# Side-chain replacements in a minibinder for an HTH tetR-type protein

The target was an HTH tetR-type domain-containing protein.

Target sequence: MVAAQTHLSVAPQGDEDSAKRHQIMDGARRVFMDLGFDGASMNEIARAAGVSKGTLYVYFADKNRLFEAIVEQESLDQGKKAFNFDPALDAETSLRAFGRAYLEIVCRPDGGSAVRTVMAIAERMPDVGRRFYDHVIAHTMRLLGDYLEARVKAKELAIGDCYLAAAQFIMMCQATLFQPYVFQVKPAPNKEQIATVVDSAVRVFLAGYRASKS

Starting binder: GKTEEEIDKLSDAEFEQEILEFFREIMNLPDGAGDSPEARRIRRKARRLLRRAIRDLFEGAAEGDLATFYDAKYAVVLLMVLEEAFEKKRKAR

A model of the two together, with the target as the first chain:
């Protein structure tokens, strides 16, 4: 009775809410790919997803919020592929791979830097800084933090706050490499420079966070 | 300003400079500009910049080109926030 009434009230619930959200996002992705962002409408999206417009608006207020969700989901998918978070690998191997890939992405050879661009704008438009932090910087910390939580559950690591630990690891990977790059003092680091700094970051991180006893 | 074709051919560094110019144009737009000629020109520029960024995003994802994908993601996030700020400023009372 209670579960049936909850479903009949159309209030979102657990697995059905996640499945409906996923259904909407799959349909929207097809519409955005076929018609582009400007050509997509909430009507076309509802049709493609097989839901009513009313149902669509329960999950997404407008096209922008829906597109942001799709970009975020695609970022999670690409991050899992890029950073090789294979649970069969030990933490040392996975953290080294993450740190090397991270530096190669944020220190590009062409000298461009989204961080530099956002910092130039954020003083005058604080919402730019906040939204960029949430969707880019915090997203990266969430990816690594989720991985660390899995390793704590597996008793390989002992960490109280995995998202803090993720931020600590990322900053240690940046060490002597990111600031000279973003301030345009030095070009992007080469693979040997990255490997040297990342290997040191992994050693220090594990000295602090490896579980003492199994 | 620049046509879609010209925007498509910019280097990544040049594209970032166009984003900064878009920011400056928003800051110089009077509050409550509505659909003035200046506001319409800025809106067209925003659409062209965003179109390229979204194209690069999906191409990077399809090709597994992580650097292109994440650079495009950063541009998409930044441009959407700027476009929303532009709309607020254009409509201010």
């Amino acid at each position: 009775m209670v579960a049936a009434q909850t479903h009949l009230s159309v209030a979102p619930q657990g697995d059905e809410d996640s499945a409906k959200r996923h259904q909407i996002m799959d349909g929207a992705r097809r519409v955005f790919m076929d018609l582009g962002f400007d050509g997509a409408s909430m009507n076309e999206i509802a049709r493609a997803a097989g839901v009513s417009k009313g149902t669509l608006y329960v999950y997404f207020a407008d096209k922008n919020r829906l597109f942001e969700a799709i970009v975020e989901q695609e970022s999670l998918d690409q991050g899992k592929k890029a950073f090789n978070f294979d649970p069969a690998l030990d933490a040392e191997t996975s953290l080294r791979a993450f740190g090397r890939a991270y530096l190669e992405i944020v220190c590009r050879p062409d000298g461009g830097s989204a961080v530099r661009t956002v910092m130039a704008i954020a003083e005058r438009m604080p919402d730019v800084g906040r939204r960029f932090y949430d969707h880019v910087i915090a997203h990266t910390m969430r990816l690594l933090g989720d991985y660390l939580e899995a390793r704590v559950k597996a008793k390989e690591l002992a960490i109280g706050d995995c998202y803090l630990a993720a931020a600590q690891f990322i900053m240690m990977c940046q060490a002597t490499l990111f600031q000279p790059y973003v301030f345009q003092v030095k070009p992007a680091p080469n693979k040997e420079q990255i490997a040297t700094v990342v290997d040191s970051a992994v050693r220090v991180f594990l000295a602090g966070y490896r579980a003492s006893k199994s | 300003g620049k046509t879609e074709e010209e925007i498509d051919k910019l280097s990544d560094a040049e594209f970032e400079q166009e984003i900064l110019e878009f920011f400056r144009e928003i800051m110089n737009l009077p509050d409550g500009a509505g659909d003035s000629p200046e506001a319409r020109r800025i809106r067209r520029k925003a659409r062209r910049l965003l179109r390229r960024a979204i194209r690069d995003l999906f191409e990077g994802a399809a090709e597994g080109d992580l650097a292109t994908f994440y650079d495009a993601k950063y541009a998409v996030v930044l441009l959407m926030v700027l476009e929303e700020a532009f709309e607020k400023k254009r409509k201010a009372r």

All structures and outcomes here were computed rather than measured, so read each effect on binding as a prediction.

## Round 1: E16F

The replacement under evaluation was E16F, and the resulting binder was predicted to hold the target more tightly than the starting design. In the binder's second helix, E16 had touched target G112 and hydrogen-bonded to the backbone of S113. Phenylalanine lay against target S113 and A114 instead. Covering these small residues with a ring probably outweighed the lost hydrogen bond and some contacts lost farther along the helix. This variant became the running best.

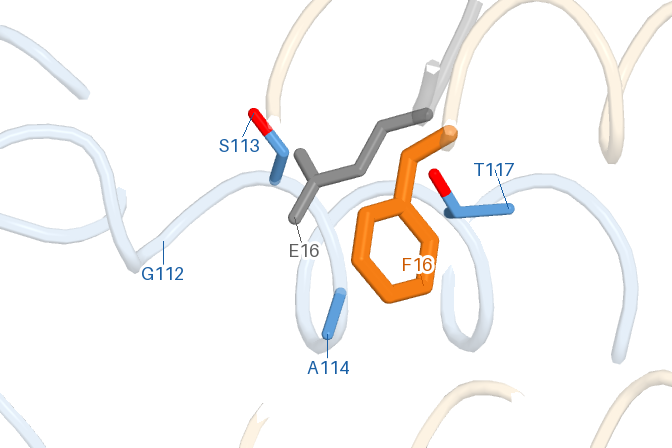
E16F with target G112, S113, A114 and T117, showing the old side chain in gray, the new one in orange and target residues in blue. Each close-up shows one of several predicted models, with close polar atoms joined by dashes; some don't hold up in repeat predictions, and the text doesn't count them.

## Round 2: F23T

F23T came out far looser than the running best in the prediction. Also in the second helix, binder F23 had spread across target I121, R124 and M125, whereas threonine reached only I121. A short, polar side chain seemed unable to cover this largely hydrophobic patch, and F23 stayed.

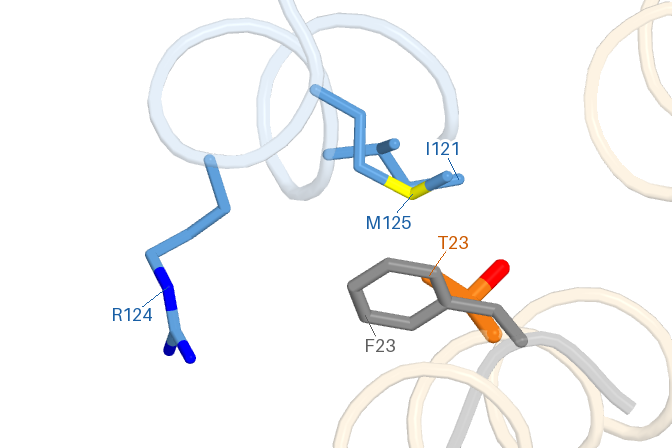
F23T beside target I121, R124 and M125.

## Round 3: R55P and L78M

For the variant with R55P and L78M, predicted affinity declined sharply. Binder R55, in the third helix, had only grazed target M33, while L78, in the fourth, had nestled against target T117, V118 and V128. Neither new residue held a consistent contact, and the binder shifted on the target. Proline may have distorted its helix, or methionine may have fitted poorly, but the effects could not be separated. Both were dropped.

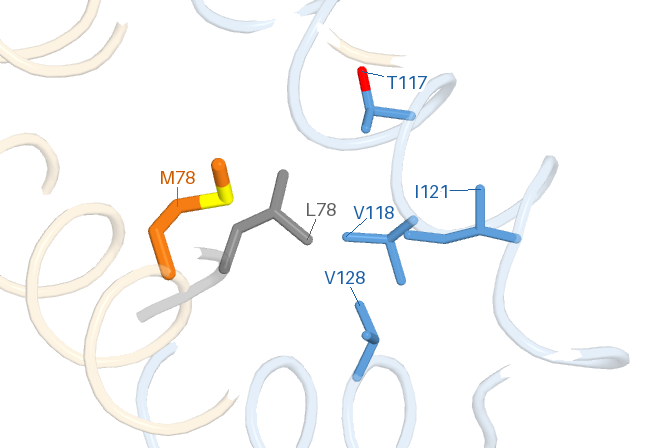
L78M with target T117, V118, I121 and V128.

## Round 4: G64Q

This round evaluated G64Q, and the modelled binder was looser than the running best. G64, in a binder loop, had made no lasting contact, and glutamine merely brushed target Q78 and K81. The contacts did little to explain the loss, though glycine can adopt loop shapes that other residues find costly. G64 was retained.

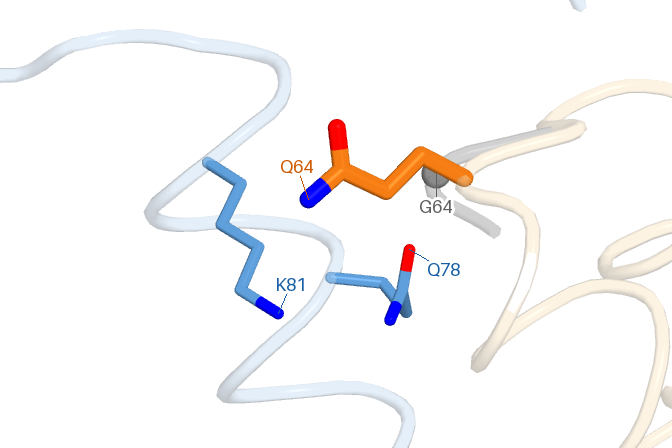
G64Q near target Q78 and K81.

## Round 5: A61H

A61H was predicted to loosen binding relative to the running best. In the binder's third helix, A61 had formed a backbone hydrogen bond with target Q78. Histidine kept it, leaned on target E74 and Q78, and added a hydrogen bond to E74. These gains did not account for the result; perhaps partly burying a polar ring cost more than it returned. Alanine stayed.

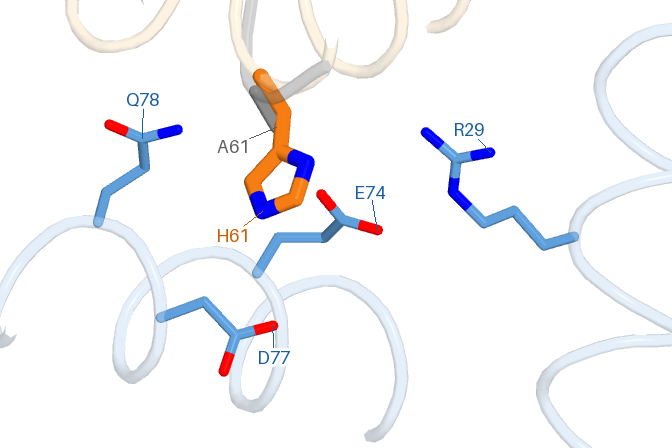
A61H with target R29, E74, D77 and Q78.

## Round 6: R51Q and V81I

With R51Q and V81I together, computed affinity declined. In the binder's third helix, position 51 traded a faint contact with target D34 for faint ones with G36 and F37. In the fourth, isoleucine kept valine's contacts with target V128 and R131 but lost D127. The larger side chain may have fitted less neatly, although neither replacement was tested alone. Neither was kept.

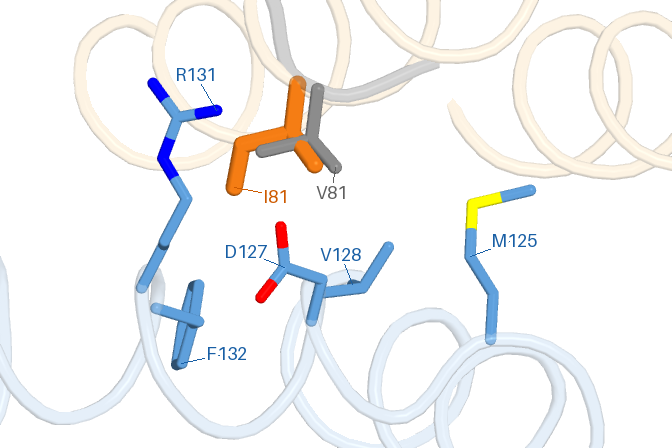
V81I among target M125, D127, V128, R131 and F132.

## Round 7: Y74F and V77D

The pair under evaluation was Y74F and V77D, and the result was expected to bind more loosely than the running best. Both sat in the binder's fourth helix. Phenylalanine kept tyrosine's contacts with target A114 and F132 but exchanged V136 for V118. Binder V77 had rested on target R131 and H135, while aspartate offered a hydrogen bond to H135. Putting a charge where valine had been was a plausible cost, but Y74F could also have contributed. The pair was set aside.

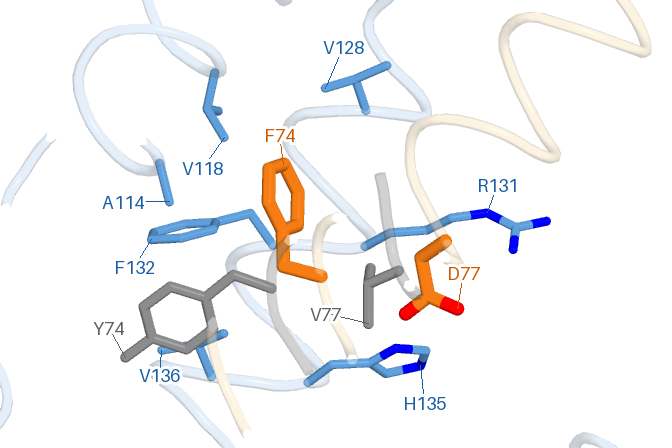
Y74F and V77D with target A114, V118, R131, F132, H135 and V136.

## Round 8: F16H and I54Y

F16H with I54Y was predicted to be on par with the running best. Histidine preserved the ring contacts with target S113 and A114 and added a hydrogen bond to T117. In the binder's third helix, tyrosine kept isoleucine's contacts with target F37 and F67 but lost F32. Either both replacements were tolerated or their effects cancelled. The running best still carried only E16F.

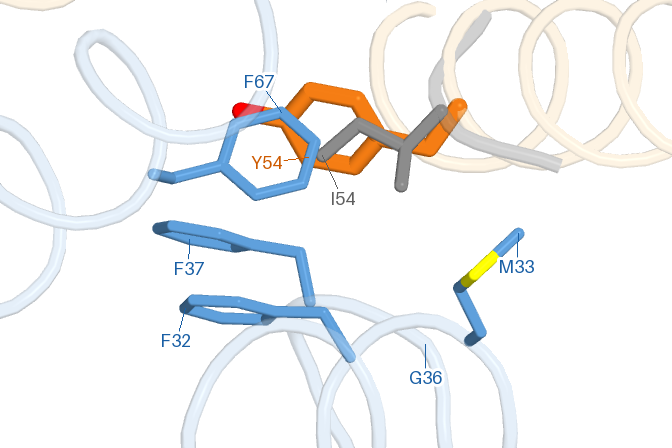
I54Y with target F32, M33, G36, F37 and F67.

## Round 9: Y74E

For the Y74E variant, predicted affinity improved. Binder Y74 had lain against target A114, F132 and V136. Glutamate maintained those contacts and formed a salt bridge with target R108. Its methylene groups apparently supplied enough packing while its charged tip paired with the arginine, suggesting that this position did not need a ring. Y74E joined E16F in the running best.

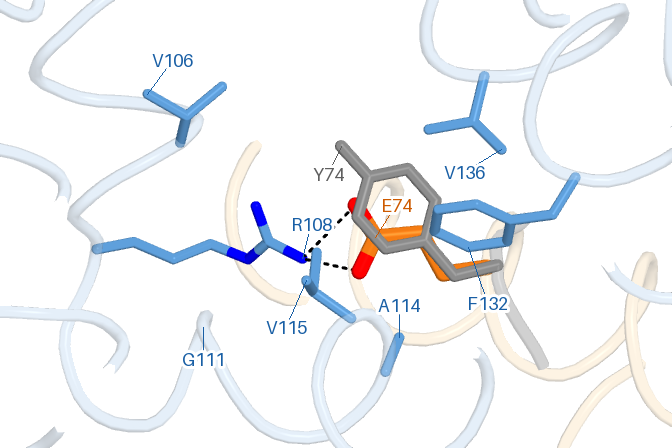
Y74E with target residues including R108, A114, F132 and V136.

## Round 10: D12T and L78I

This round evaluated D12T with L78I, and the modelled binder was tighter than the running best. In the binder's second helix, D12 had only skimmed target D110 and S113. Threonine settled against D110, and neighboring binder A13 gained a backbone hydrogen bond to that aspartate.

Binder L78 had touched target T117, V118 and F132; isoleucine let go of T117 and added A114 and V128. Removing a negative charge near an aspartate and filling a hydrophobic pocket better were both reasonable explanations, and neither was isolated. Both replacements were carried forward.

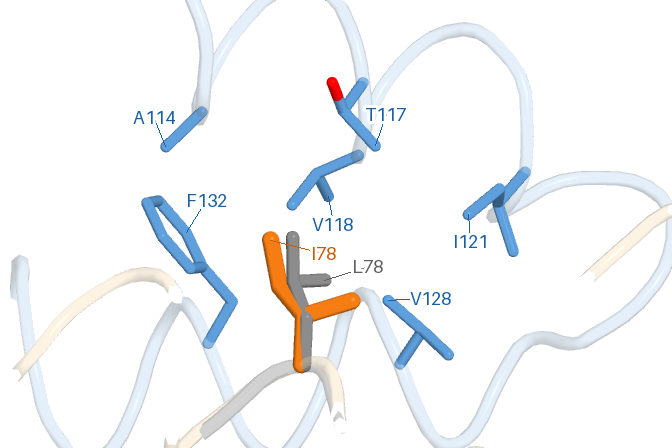
L78I among target A114, T117, V118, I121, V128 and F132.

## Round 11: L82M

L82M came out level with the running best in predicted binding. In the binder's fourth helix, leucine and methionine each met target M125. One medium-sized hydrophobic side chain seemed as suitable as the other, and L82 stayed.

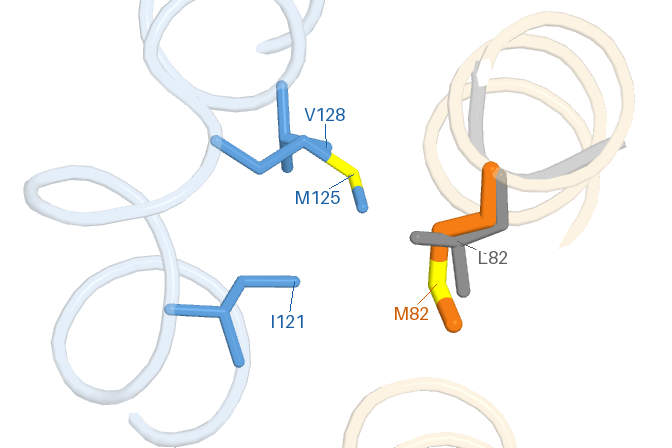
L82M near target I121, M125 and V128.

## Round 12: V77I

For V77I, computed affinity held steady. Binder V77 had touched target R131, F132 and H135, and isoleucine kept all but F132. The site appeared to accept a slightly larger nonpolar residue without rewarding it, so valine remained.

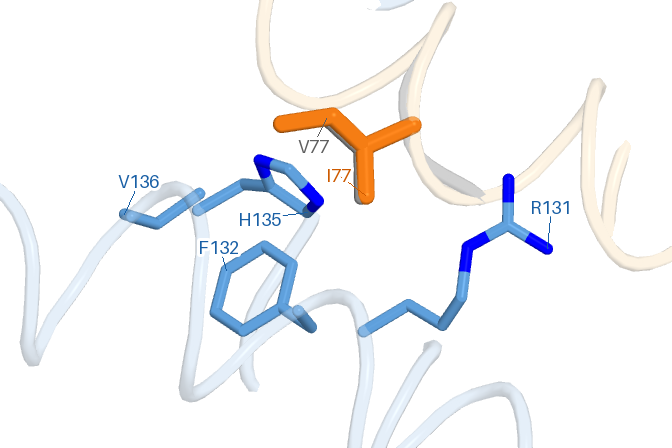
V77I with target R131, F132, H135 and V136.

## Round 13: F58E

The replacement tested was F58E, and the resulting binder was predicted to be about as tight as the running best. In the binder's third helix, F58 had covered target R29, M33 and I70, while glutamate touched only M33. Binder E83 and E84 gained contacts with target N64. Those may have compensated, or the ring may have contributed little. F58 was kept.

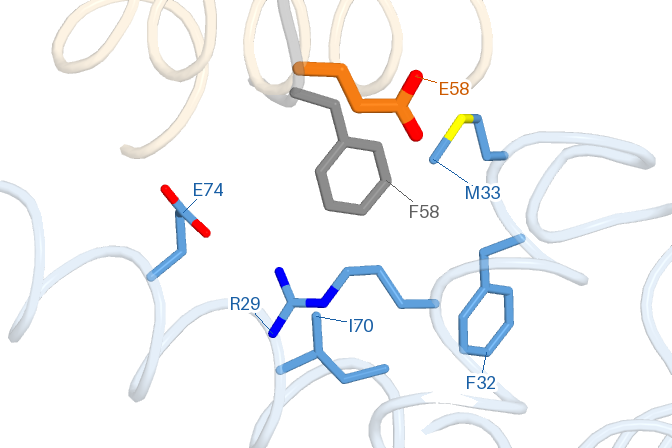
F58E with target R29, F32, M33, I70 and E74.

## Round 14: L50W

L50W left expected binding on par with the running best. In the binder's third helix, L50 had met target F37, and tryptophan reached F67 as well. Nearby binder I54 and R55 gained contacts, but binder M80 lost its hold on target F37 and N64. The extra bulk seemed only to redistribute the packing, and it was not adopted.

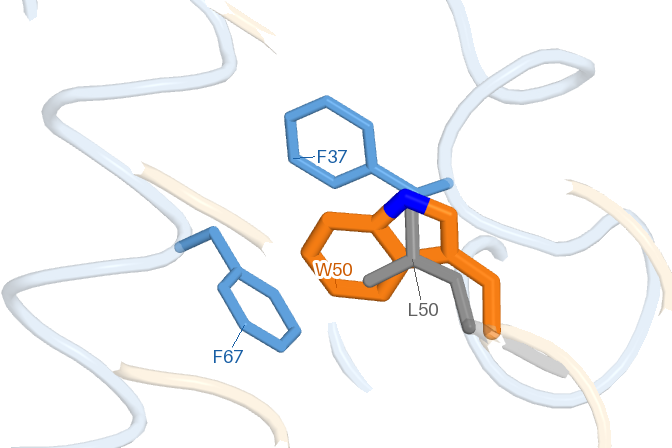
L50W beside target F37 and F67.

## Round 15: K73R

With K73R, modelled affinity was essentially unchanged. In the binder's fourth helix, K73 had hydrogen-bonded to target S75 and the backbone of H135, and had touched V136. Arginine retained only the V136 contact. The hydrogen bonds may have been worth little, or new contacts from binder E59 and Y70 may have offset them. Lysine stayed.

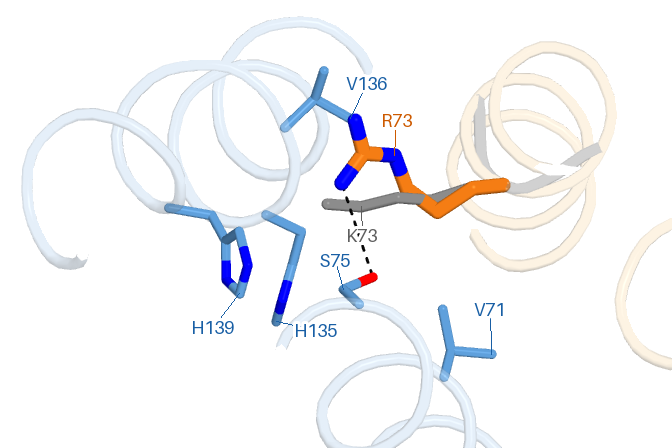
K73R with target V71, S75, H135, V136 and H139.

## Round 16: F58T

This round evaluated F58T, which was predicted to bind about as tightly as the running best. Like glutamate before it, threonine kept target M33 and gave up R29 and I70, this time with no gains elsewhere. That supported the inference that the ring added little here. The running best did not change.

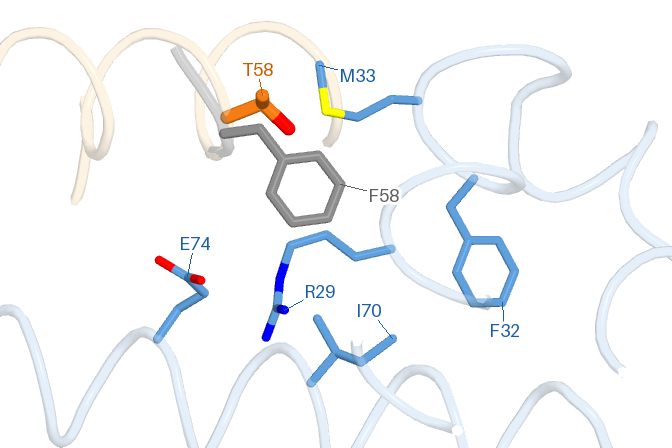
F58T with target R29, F32, M33, I70 and E74.

## Round 17: L50E

L50E roughly matched the running best in predicted binding. Glutamate traded leucine's contact with target F37 for a hydrogen bond to the backbone of target D38. Together with L50W, this suggested a position open to very different chemistry. L50 remained.

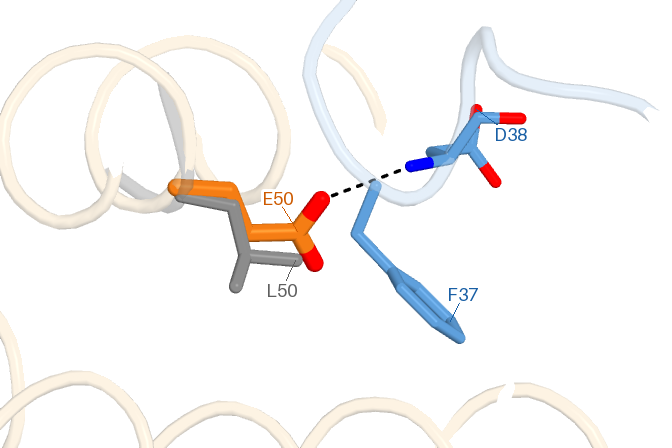
L50E beside target F37 and D38.

## The overall best: D12T, E16F, Y74E and L78I

The round 10 design ranked highest. It was predicted to bind far better than the start, with a confidently modelled interface.

Its sequence: GKTEEEIDKLSTAEFFQEILEFFREIMNLPDGAGDSPEARRIRRKARRLLRRAIRDLFEGAAEGDLATFYDAKEAVVILMVLEEAFEKKRKAR

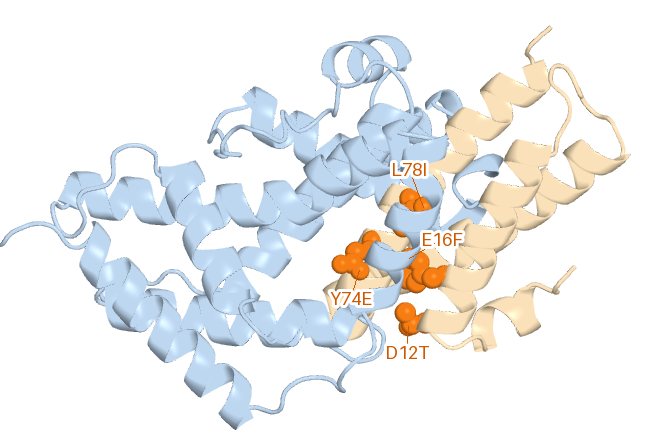
The whole final complex, with the target pale blue, the binder pale orange and the side chains that differ from the start as orange spheres.

## What this target wants from a binder

The predictions favored hydrophobic coverage of the target from A114 to V136. On the binder's second helix, that meant a ring at 16 against target S113 and A114, and a large side chain such as F23 across target I121, R124 and M125. On the fourth, the best design placed compact, branched V77, I78 and V81 around target V118, V128 and F132, and either leucine or methionine served at 82.

They also favored matching the local charges. Binder E74 joined D71 in pairing with target R108, while neutral T12, tested only alongside I78, faced target D110. Binder E84 paired with target R65 and R131, though it was never varied.

Binder I54 and M80 covered target F37 and F67. Positions 50 and 58 were permissive, and 73 accepted either lysine or arginine.

The predictions argued against a small polar residue at binder position 23, histidine at 61 and glutamine in place of the loop glycine at 64. Proline at 55, methionine at 78, aspartate at 77 and the R51Q and V81I combination also appeared in lower-ranked variants, but only as paired replacements. Extra contacts alone were no guarantee of tighter predicted binding.